Interviewer: The target is a bacterial addiction module antidote protein of the HigA family.

Its sequence is: MKNKIAPVHPGEILLEEFLKPMEITQYKLAKDLGLPLSRINQIVLSNRAITASTALLLSKYFNLSEEFWLNLQNRYDLETAKDKMKGQLETIRTATQAA

The starting minibinder is: MKEPLNRKSVEKKRKELKEGWKEFEESYQTPWRDLMETREDLKKGGGSPKKVEEIFQRMKKRFEKRFRKQYRKLLKFEKELKRLERELKEKEKQ

The predicted pose of the binder on its target:
């Protein structure tokens, strides 16, 4: 969508609001969580979703609620899907509609 | 030679601008709601109220920057359209 504001990927929030202000490198984060550096890098670059297992590790690491990262991911996924599926969604009729 | 100035090209641009403002306005509400929900999610964690507010203010500032950038882009388009509309009216009166 040319004139819509892009949804915020949770990887951007991880990088800009947690790692950078706390001066934690992606390498240190990966090491401390026991995860591949490439996975952390892909999340930060907004190329990889945060799964439930990763979300729990991140929430524990940053002292956040268990659902924090999954809520961010869900919001991003929903808005991104709506943008990609606009035409398809317009073809779907609600099951309870009167003929 | 630049784009042709005629009623069809101006009307197409007017429609594009109208759709652009509609898309922008619709796109604002959800990210704002998400920002407020994220603030509440931050409060549920173990961080101090001060840390929660610091994180929220940085997120809000980044959110506002994105919307200002898009808003100015649409304002530039609107200014150009108004200029073209004046030029077309002058051309048609001659």
């Amino acid at each position: 969508m040319k004139n819509k504001i892009a949804p915020v990927h949770p990887g951007e929030i991880l990088l800009e609001e947690f790692l950078k202000p706390m001066e934690i490198t992606q390498y240190k984060l990966a090491k401390d969580l026991g995860l591949p550096l490439s996975r952390i890098n892909q999340i930060v670059l907004s190329n990889r979703a945060i799964t439930a297992s990763t979300a729990l590790l991140l929430s524990k690491y940053f002292n956040l609620s268990e659902e924090f990262w999954l809520n961010l991911q869900n919001r991003y996924d929903l808005e991104t899907a709506k943008d990609k599926m606009k035409g398809q969604l317009e073809t779907i009729r609600t099951a309870t509609q009167a003929a | 030679m630049k784009e042709p100035l005629n009623r069809k090209s101006v009307e197409k641009k007017r429609k594009e601008l109208k759709e652009g403002w509609k898309e922008f306005e619709e796109s604002y509400q959800t990210p704002w709601r998400d920002l407020m929900e994220t603030r509440e999610d931050l409060k549920k964690g173990g961080g101090s109220p001060k840390k929660v507010e610091e994180i929220f203010q940085r997120m809000k500032k980044r959110f506002e920057k994105r919307f200002r950038k898009q808003y100015r882009k649409l304002l530039k388009f609107e200014k150009e359209l108004k200029r073209l509309e004046r030029e077309l009216k002058e051309k048609e009166k001659q």

Designer: Every structure here, and every gain, loss or unchanged result, is a computational estimate rather than a measurement.

Interviewer: Can you tell me whether mutating the binder's arginine 62 to phenylalanine damages the interface?

Designer: Yes, predicted binding suffers badly. Arg62, on the binder's second helix, rests against target Glu16 and forms salt bridges with it and Glu17. With phenylalanine, no reliable complex emerges, probably because a neutral ring cannot pair with these acidic side chains. The starting design stays.

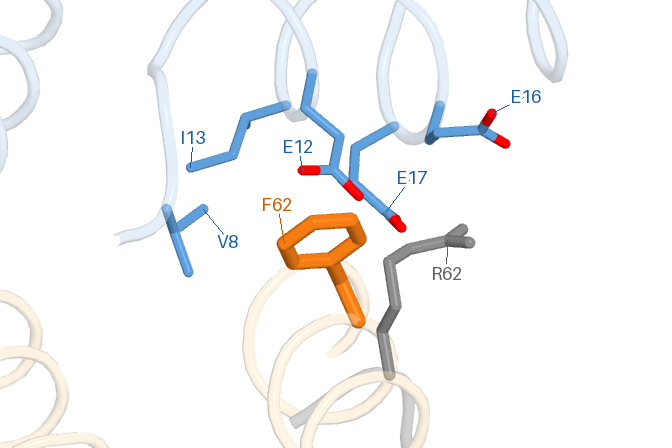
Arginine 62 to phenylalanine near target Glu12, Glu16 and Glu17, with the old side chain gray, the new one orange and target residues blue. Throughout, dashed lines are the polar contacts of just the one model drawn; the description keeps to bonds found in a majority of the models.

Interviewer: Weaker or stronger: the binder with leucine 74 to glycine?

Designer: Stronger, by prediction. This second-helix leucine only grazes target Asn3, and glycine is similarly peripheral. On the first helix, however, binder Phe24 gains packing and a backbone-to-backbone hydrogen bond with target Asn3, while binder Glu23 loses a hydrogen bond to that residue and settles against target Lys4. Removing bulk may let the target's N-terminal loop fit better. This becomes the best design so far.

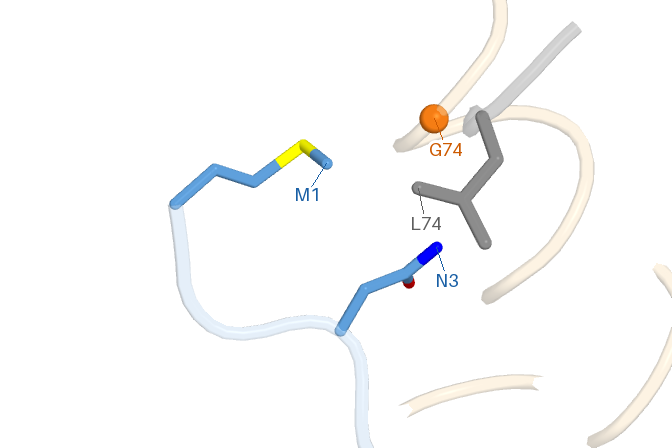
Leucine 74 to glycine, with target Met1 and Asn3.

Interviewer: If we change aspartate 41 to glycine in that design, do we lose affinity?

Designer: Yes, predicted affinity falls steeply. From the first helix, Asp41 lies against target Phe68, hydrogen bonds to target Asn71 and forms a salt bridge with target Arg75. Glycine has no side chain to do this and may also loosen the helix. The variant has no dependable placement, so aspartate stays.

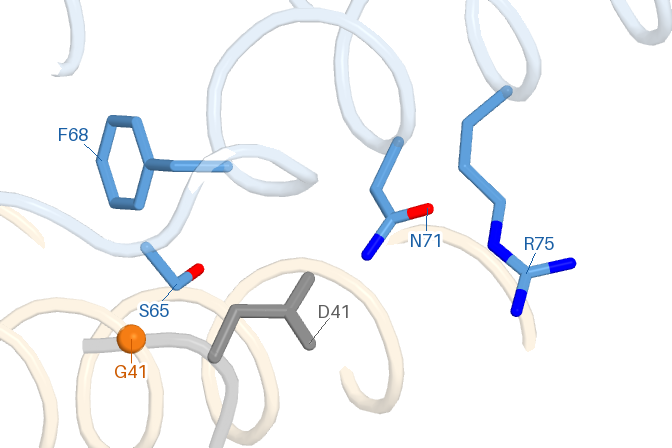
Aspartate 41 to glycine, with target Phe68, Asn71 and Arg75.

Interviewer: Does arginine 58 to phenylalanine harm the interface?

Designer: Yes, binding is expected to suffer greatly. Arg58, on the second helix, forms a salt bridge with target Glu17, hydrogen bonds to its backbone and leans on target Pro21. Phenylalanine can supply neither polar interaction, which may be why no convincing complex appears. We keep arginine.

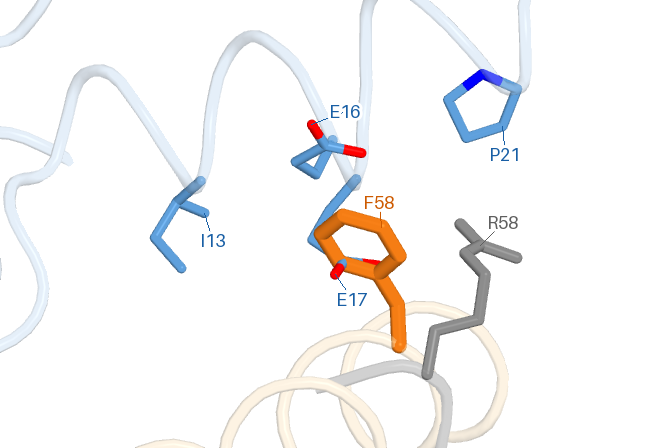
Arginine 58 to phenylalanine, overlaid on the earlier design's pose, with target Glu17 and Pro21.

Interviewer: Is the binder weaker or stronger with glutamate 37 to glycine plus glycine 46 to isoleucine?

Designer: Far weaker in the prediction, so neither is kept. Glu37, on the first helix, pairs with target Arg75, and Gly46, in the binder's connecting loop, bonds backbone to backbone with target Asn63. The variant cannot be placed reliably. Lost charge pairing or a branched residue straining the loop could each be responsible.

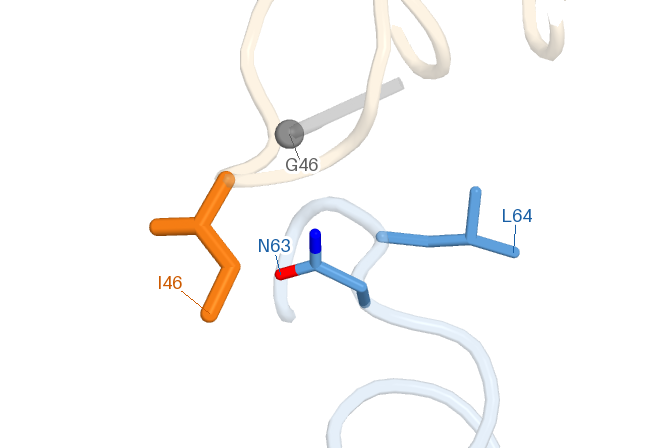
Glycine 46 to isoleucine, with target Asn63 and Leu64.

Interviewer: Would leucine 42 to phenylalanine cost us affinity?

Designer: Yes, computed affinity drops sharply. Leu42, on the first helix, sits against target Phe68. Phenylalanine is also hydrophobic, yet gives no trustworthy complex, suggesting that the space cannot take a larger, rigid ring. Leucine remains.

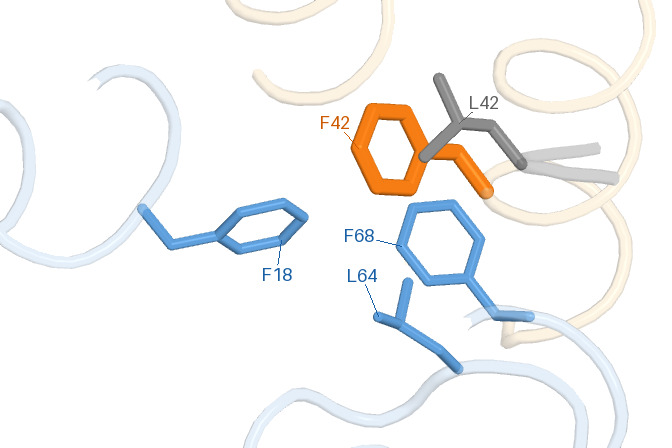
Leucine 42 to phenylalanine, with target Phe18, Leu64 and Phe68.

Interviewer: Can you say whether glutamate 23 to glutamine damages the interface?

Designer: No, predicted binding holds. Both versions of this first-helix residue hydrogen bond to the backbone of target Asn3, so the charge seems unnecessary. Packing against target Asn3 and Lys4 fades, as does binder Arg66's contact with target Val8, at no evident cost. With nothing gained, glutamate stays.

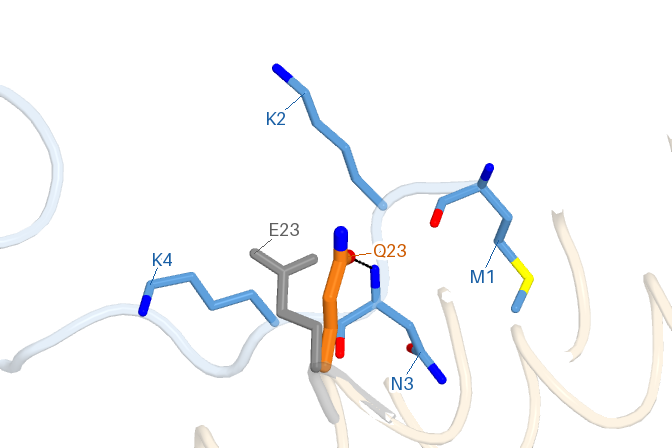
Glutamate 23 to glutamine, with target Asn3 and Lys4.

Interviewer: Weaker or stronger: serine 27 to threonine together with glutamate 64 to leucine?

Designer: Much weaker, as modelled, and both are dropped. Ser27, on the first helix, touches target Lys4 and hydrogen bonds to the backbone of target Ile5. Glu64, on the second helix, has no lasting target contact. The variant's placement is uncertain. Threonine's extra methyl might crowd the target's loop, but the mutations cannot be judged separately.

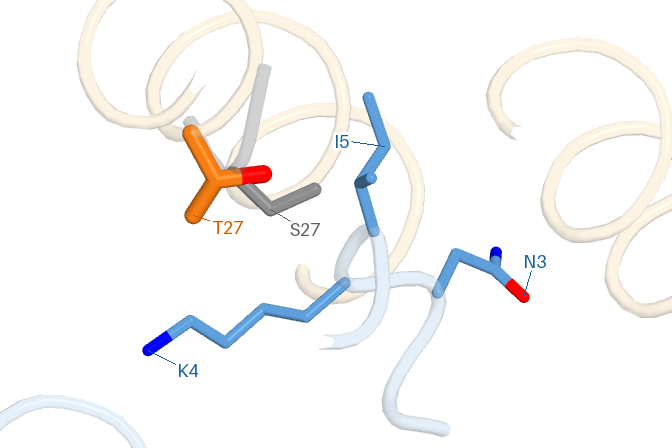
Serine 27 to threonine, with target Asn3, Lys4 and Ile5.

Interviewer: If we mutate leucine 17 to phenylalanine, does affinity fall?

Designer: No, predicted affinity is about the same. Either side chain on the first helix only brushes target Met1, so the ring appears to add little. Binder Arg66 again loses touch with target Val8. The mutation is not carried forward.

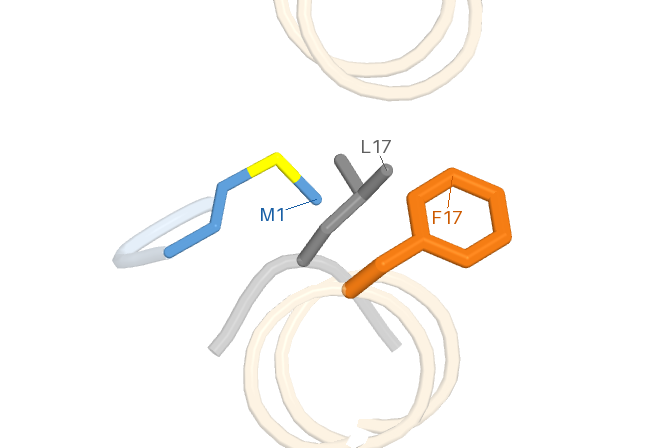
Leucine 17 to phenylalanine, with target Met1.

Interviewer: Do glycine 20 to alanine and glycine 46 to glutamate together hurt the interface?

Designer: Yes, modelled binding suffers severely, so both glycines stay. Gly20, on the first helix, skims target Met1 and Asn3, while Gly46 makes the loop's backbone bond to target Asn63. No credible complex remains. Glycine may allow a loop shape that other residues resist, though neither replacement of Gly46 comes alone.

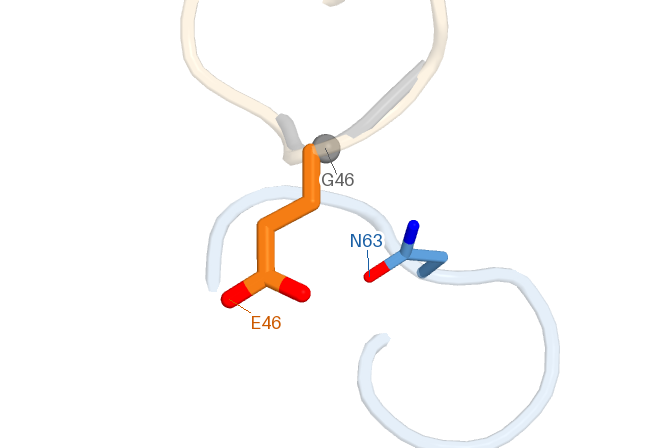
Glycine 46 to glutamate, with target Asn63.

Interviewer: Weaker or stronger with glycine 20 to serine and arginine 58 to lysine?

Designer: Far weaker, by prediction, and neither is adopted. Lysine keeps the positive charge but lacks the broad guanidinium group with which arginine can engage both side chain and backbone of target Glu17. Serine, meanwhile, adds bulk near the target's N-terminus. With no reliable bound structure, either mutation could be at fault.

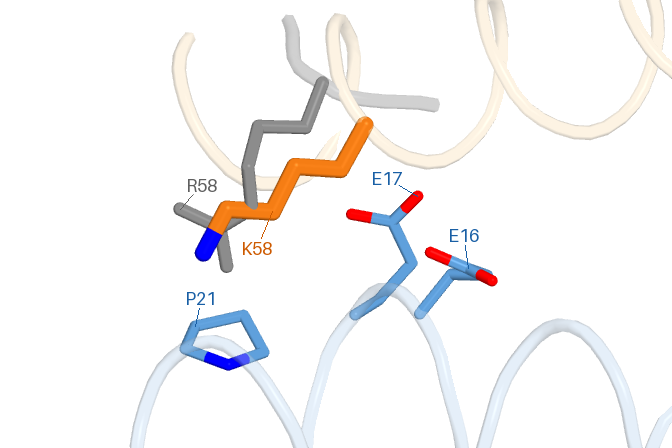
Arginine 58 to lysine, overlaid on the earlier design's pose, with target Glu16, Glu17 and Pro21.

Interviewer: Do we give up affinity with isoleucine 55 to methionine?

Designer: No, affinity is expected to hold. Both side chains reach from the second helix to target Phe18, so this hydrophobic contact seems to tolerate a change of shape. Binder Arg66's contact with target Val8 lapses, and the best design so far is unchanged.

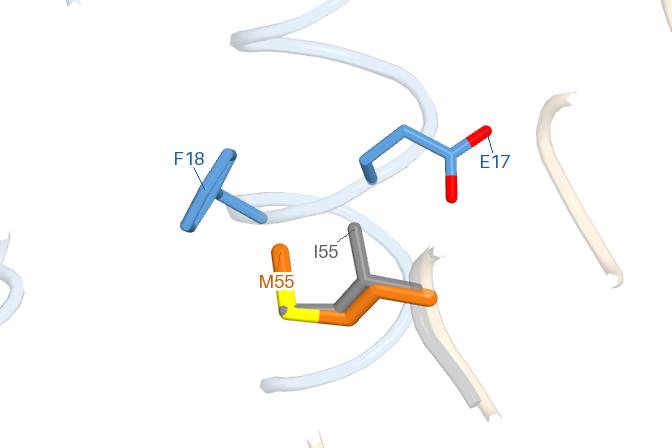
Isoleucine 55 to methionine, with target Glu17 and Phe18.

Interviewer: Would serine 27 to isoleucine with arginine 58 to tyrosine damage the interface?

Designer: Yes, predicted binding is far poorer, and we keep neither. Isoleucine lacks serine's hydroxyl for bonding to the backbone of target Ile5, and tyrosine lacks arginine's charge for target Glu17. Either loss, or both, could explain why the variant finds no convincing position on the target.

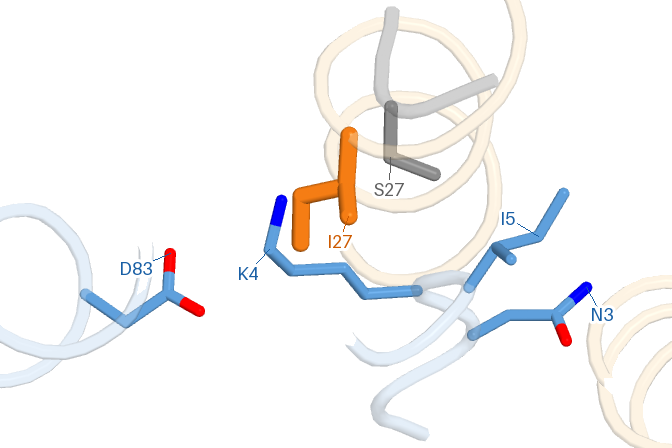
Serine 27 to isoleucine, overlaid on the earlier design's pose, with target Asn3, Lys4 and Ile5.

Interviewer: Weaker or stronger: the binder with phenylalanine 77 to tyrosine?

Designer: Neither, in the prediction. Both rings lie against target Met1 from the second helix, and the added hydroxyl brings no apparent benefit. Binder Arg66 slips from target Val8 here too. Phenylalanine stays.

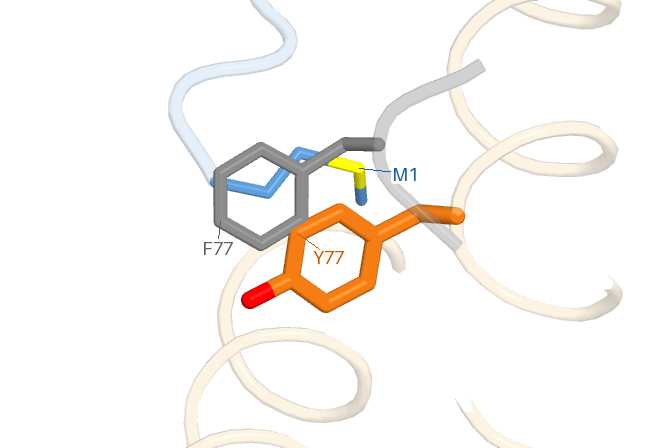
Phenylalanine 77 to tyrosine, with target Met1.

Interviewer: If we combine aspartate 34 to asparagine with glycine 47 to leucine, do we lose affinity?

Designer: No, we gain predicted affinity, making this the best design so far. On the first helix, Asn34 rests against target Arg75 just as aspartate does. In the loop, Gly47 hardly reaches target Asn63, whereas Leu47 nestles against target Leu64. The gain comes despite losing binder Lys44's salt bridge to target Glu67 and binder Arg66's contact with target Val8. The new hydrophobic contact is a plausible cause, but neither mutation is tested alone.

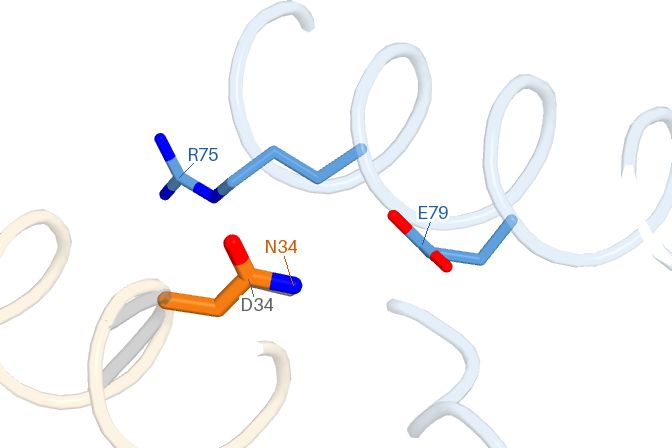
Aspartate 34 to asparagine, with target Arg75 and Glu79.

Interviewer: Can you tell me whether arginine 66 to glutamine harms the interface?

Designer: No, computed binding is essentially unchanged. Arg66, on the second helix, forms a salt bridge with target Glu12, while glutamine merely grazes target Ile5. That bridge appears dispensable, so a salt bridge alone does not mark a residue as essential. Without an improvement, arginine stays.

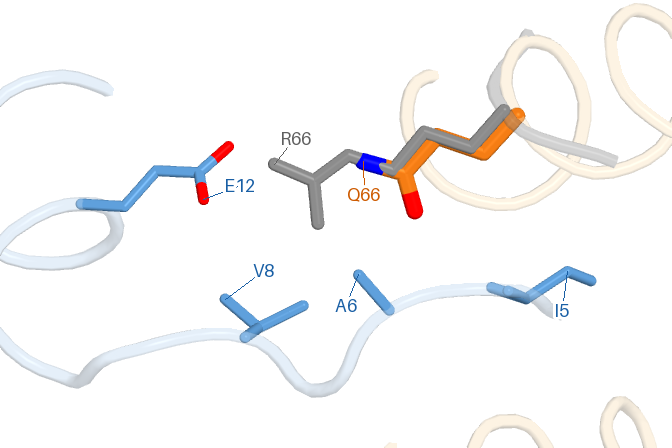
Arginine 66 to glutamine, with target Ile5 and Glu12.

Interviewer: Is the binder weaker or stronger with proline 31 to glutamine?

Designer: Stronger, as modelled, and it becomes the best design so far. Pro31 sits within the first helix and scarcely meets target Ile5. Glutamine packs against that residue, and binder Ser27 and Tyr28 now do too. Proline cannot donate a helical backbone hydrogen bond, so replacing it may let this stretch sit better against the target.

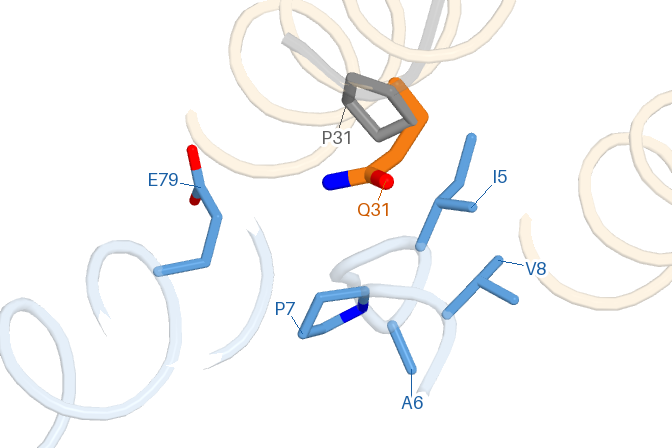
Proline 31 to glutamine, with target Ile5, Ala6, Pro7 and Glu79.

Interviewer: If we change serine 27 to phenylalanine, is affinity lost?

Designer: Yes, predicted affinity falls, so serine stays. The ring covers target Ile5, Ala6 and Pro7, while binder Trp21 gains contact with target Met1 and binder Arg66 with target Ile5. But serine's hydrogen bond to the target backbone disappears, along with those from binder Glu23 and Phe24 to target Asn3. The added packing apparently cannot make up for them.

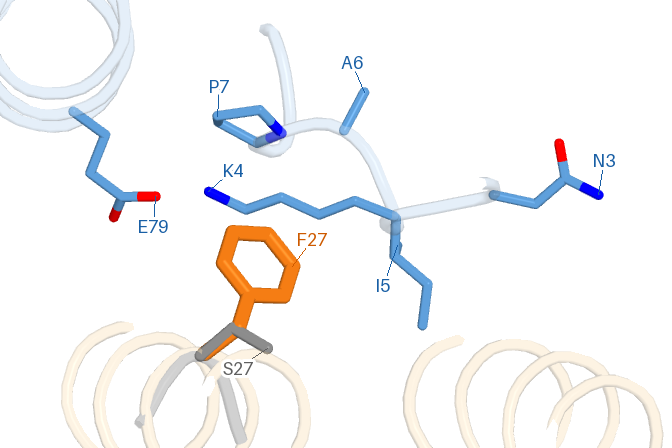
Serine 27 to phenylalanine, with target Asn3, Ile5, Ala6 and Pro7.

Interviewer: Which design comes out best overall?

Designer: The one combining leucine 74 to glycine, aspartate 34 to asparagine, glycine 47 to leucine and proline 31 to glutamine. It is predicted to bind far better than the start, with a confidently modelled interface.

Its sequence is: MKEPLNRKSVEKKRKELKEGWKEFEESYQTQWRNLMETREDLKKGGLSPKKVEEIFQRMKKRFEKRFRKQYRKGLKFEKELKRLERELKEKEKQ

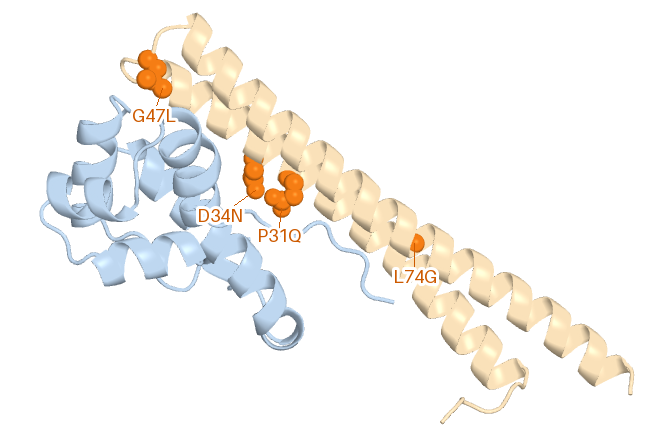
The whole final complex, with the target pale blue, the binder pale orange and side chains that differ from the start as orange spheres.

Interviewer: What does this target want from a binder?

Designer: The predictions favor matched charges against the target's helices: binder arginines at 58 and 62 facing the acidic patch around target Glu16 and Glu17, and binder Asp41 facing target Asn71 and Arg75. Nearby, they favor aliphatic packing, with binder Leu42 on target Phe68 and isoleucine or methionine at binder position 55 on target Phe18. In the binder's loop they lean toward Gly46 for backbone bonding and Leu47 for packing, though that evidence, like that for binder Asn34 and Glu37, comes from paired mutations.

Along the target's N-terminal loop, they favor a binder with a small hydrogen-bonding serine at 27, a helix-compatible glutamine at 31 and glycine at 74. Binder positions 17, 23, 66 and 77 tolerate the replacements tried. The things to avoid are aromatic rings at 27, 42, 58 and 62, stripping the side chain from 41, and proline at 31.